Antibody Fv variants against ribosomal protein bS18

A methionine in a loop just beyond a helix marked this site on small ribosomal subunit protein bS18 from Petrotoga mobilis. It belonged to a largely hydrophobic stretch flanked by lysines and arginines.

Target sequence: MAYVKKERKRIKKCKLCRDNVEYIDYKDVRKLKEFMNDKGKILPKRINGNCAKHQRMVRTAIQRARKMMLVPYVNE

Starting Fv: VH: QITLKESGPTLVKPTQTLTLTCTFSGFSLDTDYIGLSWIRQPPGKALEWLASILLDDLKKYNPSLKSRLTVTKDTSKNQVVLTMTNMDPVDTATYYCARLFRLRFDYWGQGTLVTVSS VL: DIQMTQSPSSLSTSVGDRVTITCRASQDEFIRVAWYQQKPGKAPKLLIYDDSKLESGVASRFSGSGSGTDFTFTISSLQPEDVATYFCQQFFYGLSTFGQGTKLEIK

In silico complex, binder last:
Amino acid sequence: MAYVKKERKRIKKCKLCRDNVEYIDYKDVRKLKEFMNDKGKILPKRINGNCAKHQRMVRTAIQRARKMMLVPYVNE
Amino acid sequence: QITLKESGPTLVKPTQTLTLTCTFSGFSLDTDYIGLSWIRQPPGKALEWLASILLDDLKKYNPSLKSRLTVTKDTSKNQVVLTMTNMDPVDTATYYCARLFRLRFDYWGQGTLVTVSS
Amino acid sequence: DIQMTQSPSSLSTSVGDRVTITCRASQDEFIRVAWYQQKPGKAPKLLIYDDSKLESGVASRFSGSGSGTDFTFTISSLQPEDVATYFCQQFFYGLSTFGQGTKLEIK
Repeated sequence: MAYVKKERKRIKKCKLCRDNVEYIDYKDVRKLKEFMNDKGKILPKRINGNCAKHQRMVRTAIQRARKMMLVPYVNE
Repeated sequence: QITLKESGPTLVKPTQTLTLTCTFSGFSLDTDYIGLSWIRQPPGKALEWLASILLDDLKKYNPSLKSRLTVTKDTSKNQVVLTMTNMDPVDTATYYCARLFRLRFDYWGQGTLVTVSS
Repeated sequence: DIQMTQSPSSLSTSVGDRVTITCRASQDEFIRVAWYQQKPGKAPKLLIYDDSKLESGVASRFSGSGSGTDFTFTISSLQPEDVATYFCQQFFYGLSTFGQGTKLEIK
């Protein structure tokens, strides 16, 4: 009898929680790029795999980096 | 009204350190999206960005010149100072300071010609 | 590190002609491009920012366009006072570079 693999319910664990991340350095542009698409938009929480707390930290860091001209701001 | 003015020596000898001061008015470096940058232009040649000082005293340098450049600010005097070490005749250029606003240089000083020769 | 390759290096044309100058970025990154006019002995003057936005007080015959790696600056009808050198400029993650410049002359 063949094993039928049930589709596993995907629990996206926050990588930043796993690594005990308490701050995201807005000056670390290479790290910030991991949370942005090629047009400079912040990737959605589900794509980043972040919990709500860390997604807010990512957003705050990127918005600060924009104000400091380390990453481009997004036009409307 | 926004103004910037470069000051410092116009003649330096090879190997000496160049120190230029930008005195500015009409804006604050503690403002979001604002910085101050140094740009140079050898006679008849292209503009070359040297350095910027940004919010939170963040400093950025042209990678090809980084080891020779230092930029500092004195907010009490509305001044930004550029230091460039080990000057060479190829560094002869007009040096500008400019306001950096939202990724462009919207206000420029008149520039100062610095000649490097024996 | 993004280099901006500007072409042509010089251009000679007639009053009333359409002028086109291009800059190509060495990498396909999200950048903002500005265009500057420089007359002899003067500091550069900002004309276009954010790829296509006209700076306040700049004549409407100047325009910019482009995205990705290819950016274009246009003078719709050349005037005698437009004789100058033109530069593109970009910012990428706190670093800035200029194109090599285009000297524009009138025949």

All structures and binding effects described here were computed, and nothing was measured. Numbering is sequential along each chain, with no antibody scheme applied. Each mutant was made from the reference, the best design up to that point, and compared with it.

The first mutant combined heavy-chain D32F/F101N with light-chain F30V. D32 had formed a salt bridge with target K67, F101 had grazed target M69, and F30 had rested on target K39, G40 and P72. Predicted affinity decreased sharply, and no reliable pose emerged. Losing a charge pair and an aromatic contact together may have been responsible.

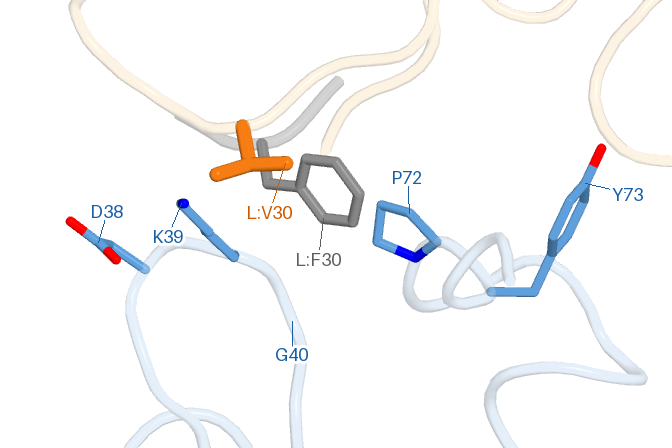
Light-chain F30V overlaid on the reference pose near target K39, G40 and P72, with the old side chain gray, the new one orange and target residues blue. The close-ups each come from a single predicted structure, whose polar contacts are dashed; some don't hold up in repeat predictions, and the text doesn't count them.

Heavy-chain Y33W/F101P replaced a tyrosine that lay against target R66 and K67, bonding backbone to backbone with the latter, and the phenylalanine near target M69. There was a large decrease in predicted affinity. The Fv could not be placed confidently; the larger ring may have fitted poorly, or proline may have distorted CDR-H3.

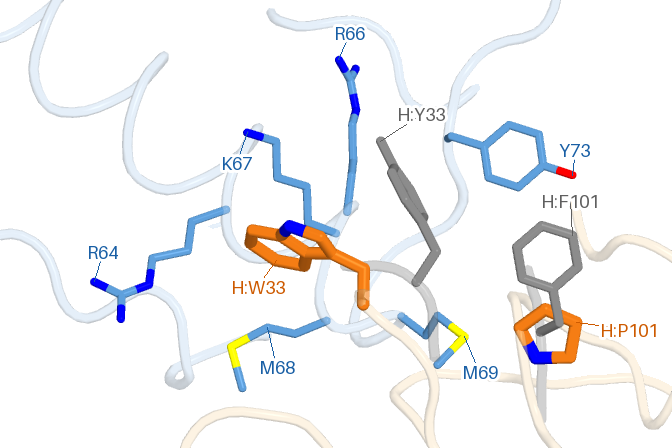
Heavy-chain Y33W/F101P overlaid on the reference pose near target R66, K67 and M69.

Heavy-chain L54A came with light-chain R32Y. L54 had brushed target M68 and M69, while R32 had hydrogen-bonded to the backbone of target Y73. Predicted affinity decreased steeply, leaving no trustworthy pose. Tyrosine may have been unable to reproduce the bond made by the flexible arginine.

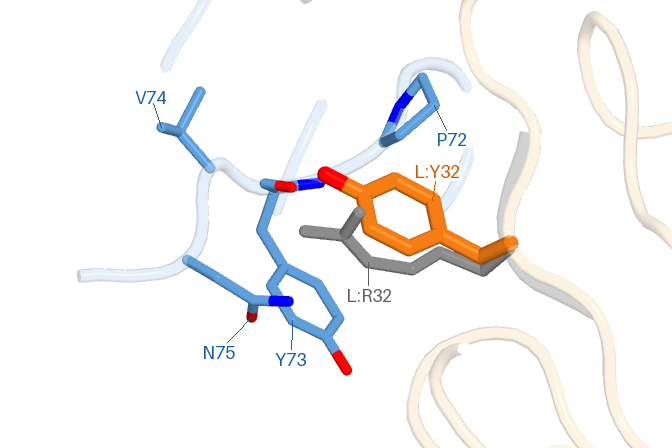
Light-chain R32Y overlaid on the reference pose near target P72 and Y73.

Heavy-chain R102K and light-chain F30L changed, respectively, an arginine against target Y73 and the phenylalanine on target K39, G40 and P72. Predicted affinity increased, and this mutant became the reference. Lysine kept the Y73 contact, while leucine kept the ring's partners and added target D38. Leucine perhaps suited that loop better, though neither swap was tested alone.

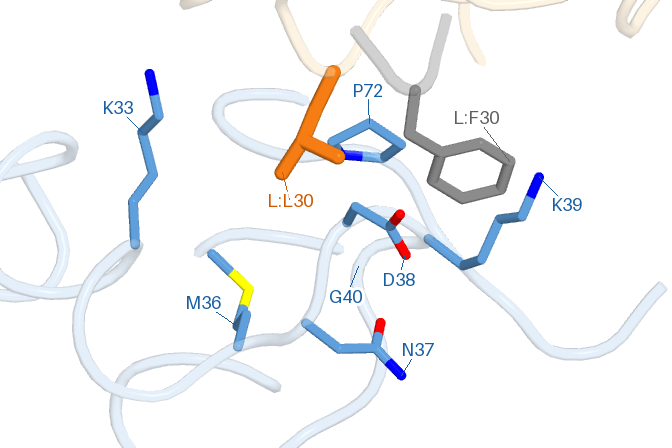
Light-chain F30L beside target D38, K39, G40 and P72.

Heavy-chain L54F was paired with light-chain R32Q. The leucine had lightly touched target M68 and M69, and the arginine had met target P72 and bonded to the Y73 backbone. The pair greatly decreased predicted affinity and gave no dependable pose. Glutamine, shorter and neutral, may have fallen short of that backbone.

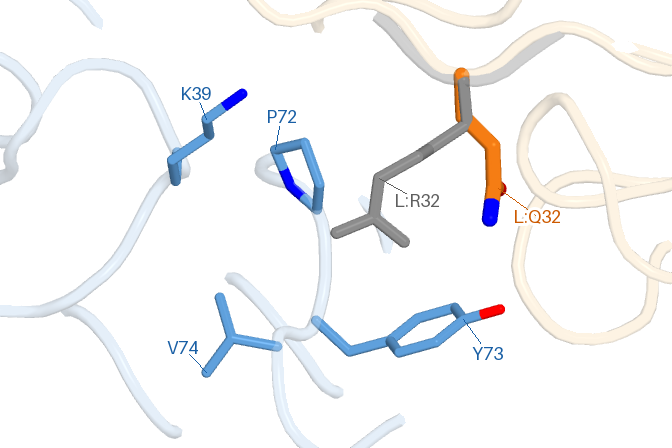
Light-chain R32Q overlaid on the reference pose near target P72 and Y73.

Heavy-chain L54Y with light-chain R32W put aromatic rings at the same positions, the former by target M68 and M69 and the latter by target P72 and Y73. Predicted affinity again decreased sharply, without a credible pose. Loss of the arginine could explain all three mutants at these positions, but so could loss of the leucine.

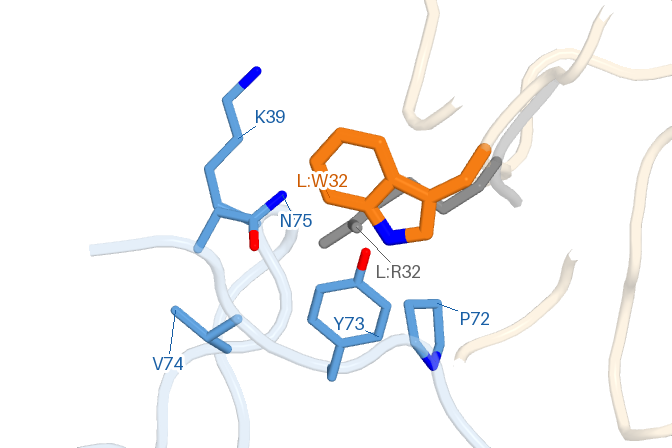
Light-chain R32W beside target K39, P72 and Y73.

Heavy-chain D32W and light-chain E29Y replaced acids that had formed salt bridges with target K67 and K33, respectively. A large decrease in predicted affinity followed. The pose was uncertain, but neutral rings probably complemented these lysines less well than carboxylates had.

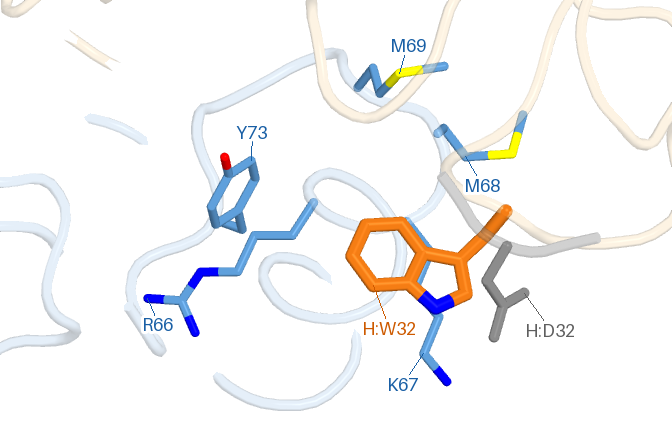
Heavy-chain D32W overlaid on the reference pose near target R66 and K67.

Heavy-chain L55Q/L58K/L103I altered three leucines. L55 had touched target M68, L58 target M68 and L70, and L103 target M69, P72 and Y73. Predicted affinity decreased greatly, and no pose was convincing. Polar groups may have been costly to bury on this hydrophobic stretch, and isoleucine's different branching may also have mattered.

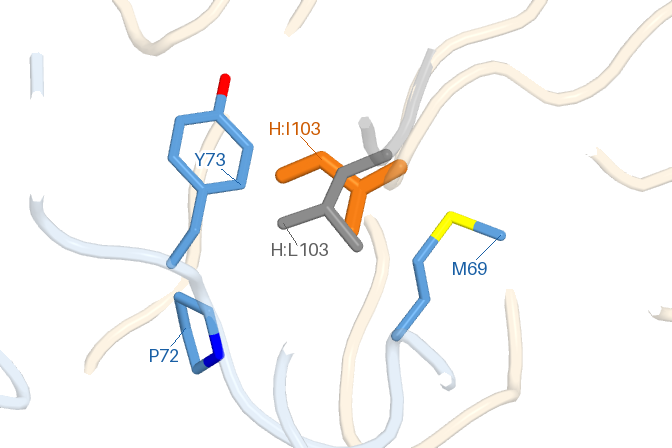
Heavy-chain L103I overlaid on the reference pose near target M69, P72 and Y73.

Heavy-chain K102I and light-chain L30K exchanged the lysine on target Y73 and the leucine on target D38, K39, G40 and P72. Predicted affinity decreased steeply. Heavy-chain I102 now met target K67 and heavy-chain L54 met target M69, while light-chain K30 only skimmed target Y73. Light-chain E29 lost its salt bridge and light-chain R32 its backbone bond. A positive charge near target K39 may have helped displace the Fv.

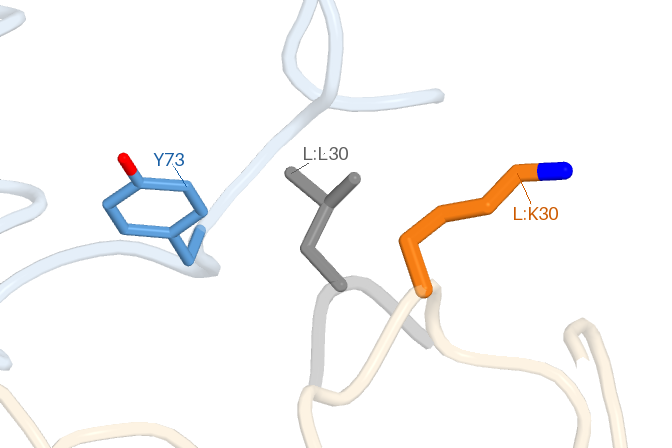
Light-chain L30K near target Y73, with the reference Fv overlaid on the new pose.

Heavy-chain K102L accompanied light-chain G94F. The lysine had leaned on target Y73, and the glycine had just reached target M69 and L70. These swaps brought a large decrease in predicted affinity and no reliable pose. There may have been no room for a ring where glycine approached the target.

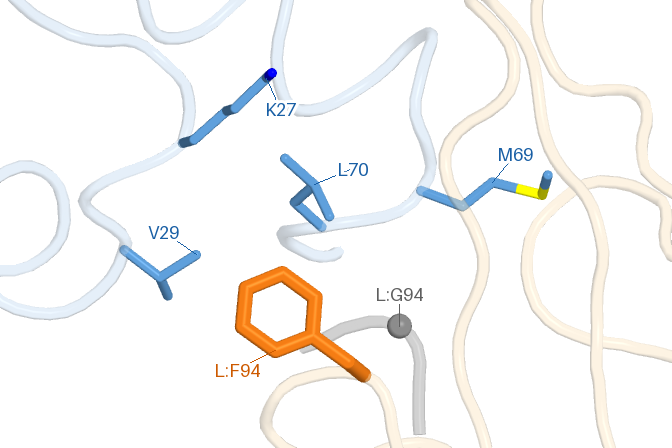
Light-chain G94F beside target V29, M69 and L70.

Heavy-chain G35Y and light-chain F92K changed residues in marginal contact with target M69 and K33, respectively. Predicted affinity decreased. Y35 lay against target M69 and bonded to the K67 backbone, whereas K92 found no steady partner. Other contacts appeared, including a bond from light-chain R32 to the target K39 backbone. However, heavy-chain Y33 lost its backbone bond to target K67, heavy-chain L58 left target L70, and light-chain L30 left target G40. The rearrangement apparently cost more than it returned.

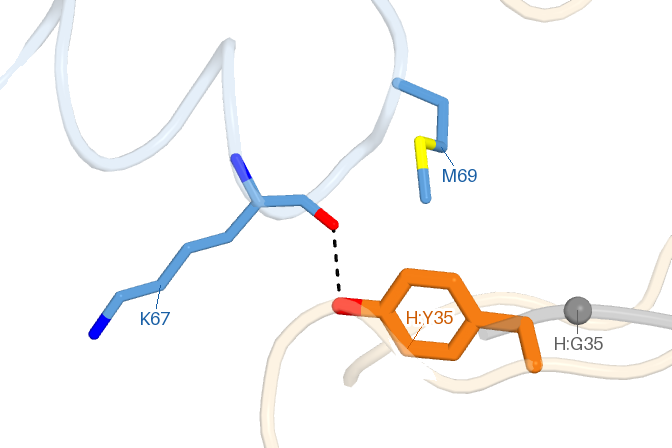
Heavy-chain G35Y beside target K67 and M69.

In heavy-chain D56E/L100D, the outgoing aspartate had touched only target M68 in the reference, and the leucine had touched target M69. Predicted affinity increased, so both swaps were carried forward. E56 kept its contact and added a hydrogen bond to target Y26 and a salt bridge to target R64, both of which D56 had made in the starting Fv. D100 stayed on M69, and light-chain R32 moved its backbone bond from target Y73 to K39. Glutamate's longer reach plausibly helped, although its share was not isolated.

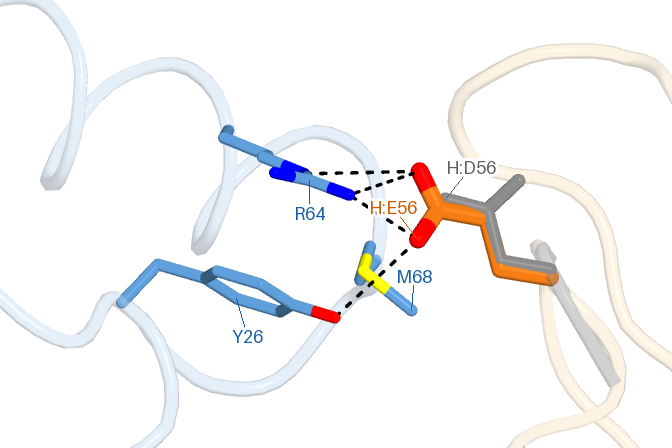
Heavy-chain D56E beside target Y26, R64 and M68.

Heavy-chain I34V/E56M replaced an isoleucine grazing target M69 and the glutamate engaging target Y26, R64 and M68. Predicted affinity decreased sharply, and the pose was unresolved. Methionine may have fitted this polar edge poorly, or valine may have altered the support for CDR-H1.

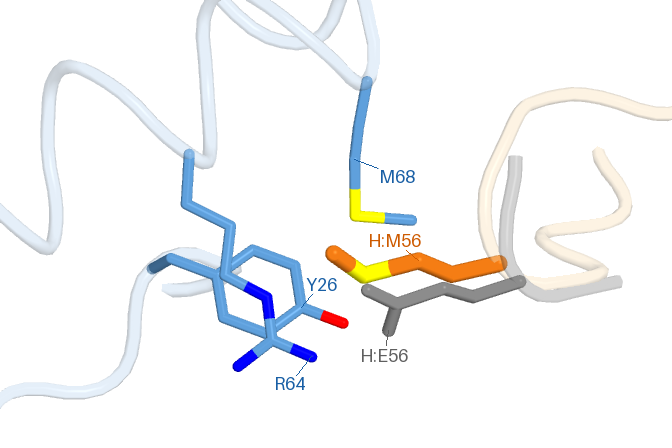
Heavy-chain E56M overlaid on the reference pose near target Y26, R64 and M68.

Heavy-chain L55P/D100L was joined by light-chain Y93N. L55 had touched target K67 and M68, D100 target M69, and Y93 target V29. An increase in predicted affinity made this mutant the reference. P55 stayed on M68, the restored L100 on M69, and N93 on V29, with a new backbone-to-backbone bond from N93 to target L70. Target Y73 gained contact with heavy-chain L103 and hydrogen bonds from heavy-chain R104 and light-chain R32. Heavy-chain D32 lost its salt bridge, and light-chain L30 left target K39. The added bonds and a nonpolar partner for M69 probably outweighed those losses.

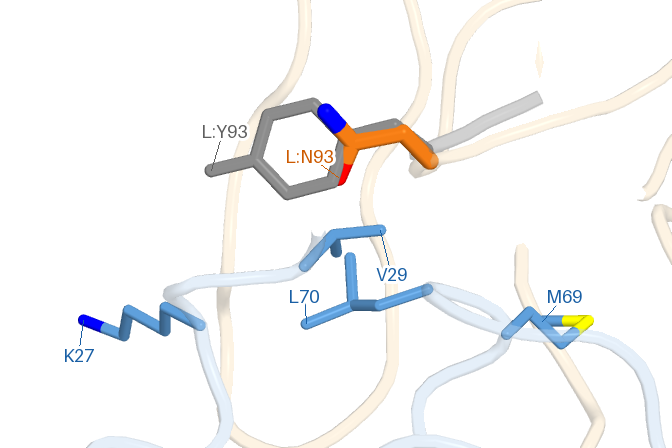
Light-chain Y93N beside target V29, M69 and L70.

Heavy-chain L100W and light-chain Y49D changed the leucine on target M69 and a framework tyrosine at the fringe of target Y73. Predicted affinity decreased greatly, with no dependable pose to inspect. Tryptophan may have been too bulky for a space that had accommodated leucine and aspartate, though the framework swap could also have been responsible.

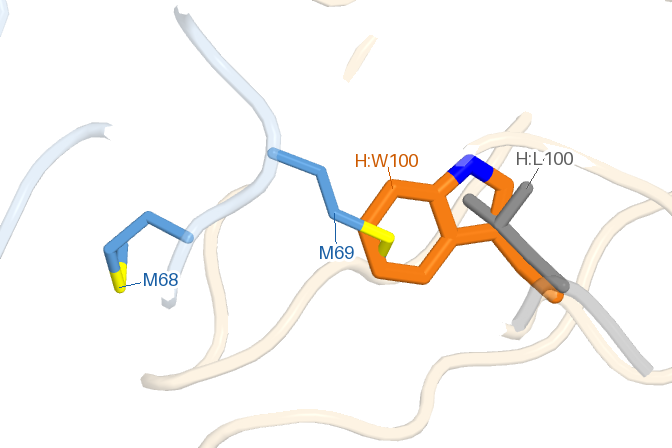
Heavy-chain L100W overlaid on the reference pose near target M68 and M69.

Heavy-chain E56V came with light-chain F91S. E56 had paired with target R64 and touched target M68, and F91 had rested on target M69. Predicted affinity was essentially unchanged, and the reference was kept. V56 retained only the M68 contact, S91 had no steady partner, and light-chain G94 lost a backbone bond to target M69. The contacts did not explain why these losses cost so little.

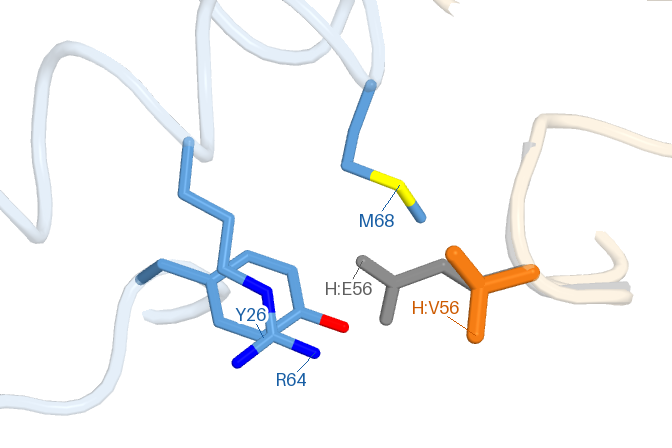
Heavy-chain E56V beside target Y26, R64 and M68.

The best design overall carried heavy-chain L55P/D56E/R102K and light-chain F30L/Y93N. Its predicted affinity had increased greatly over the start, and its interface was modelled with confidence.

Final Fv: VH: QITLKESGPTLVKPTQTLTLTCTFSGFSLDTDYIGLSWIRQPPGKALEWLASILPEDLKKYNPSLKSRLTVTKDTSKNQVVLTMTNMDPVDTATYYCARLFKLRFDYWGQGTLVTVSS VL: DIQMTQSPSSLSTSVGDRVTITCRASQDELIRVAWYQQKPGKAPKLLIYDDSKLESGVASRFSGSGSGTDFTFTISSLQPEDVATYFCQQFFNGLSTFGQGTKLEIK

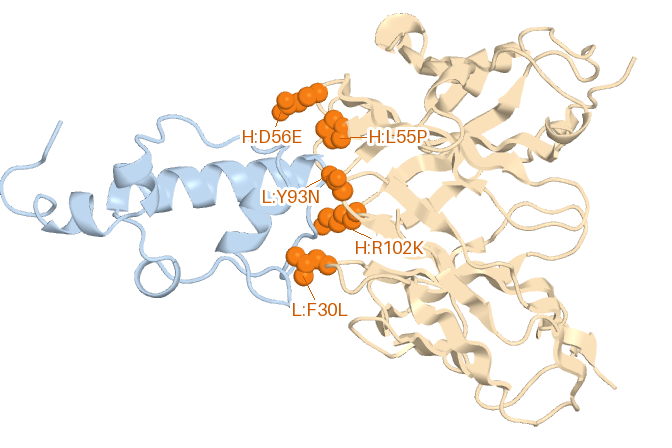
The whole final complex, with the target pale blue, the Fv pale orange and side chains differing from the start as orange spheres.

The predictions favored moderately sized nonpolar side chains over target M68, M69, L70 and P72, supplied by heavy-chain P55, L58, L100 and L103 and light-chain L30. They also favored hydrogen bonds to the target backbone, from heavy-chain Y33 to K67, light-chain G94 to M69, light-chain N93 to L70, and light-chain R32 to K39 and Y73. Heavy-chain K102 and R104 and light-chain D50 surrounded target Y73. Acids suited the basic rim, with light-chain E29 at target R30 and K33 and heavy-chain E56 at target R64, although that last bridge appeared dispensable.

The predictions disfavored mutants with large rings at heavy-chain 32, 35 or 100 or light-chain 94, lysine at heavy-chain 58 or light-chain 30, or joint replacement of heavy-chain L54 and light-chain R32. Every mutant carried several swaps, so these preferences were firmer for the combinations than for any single position.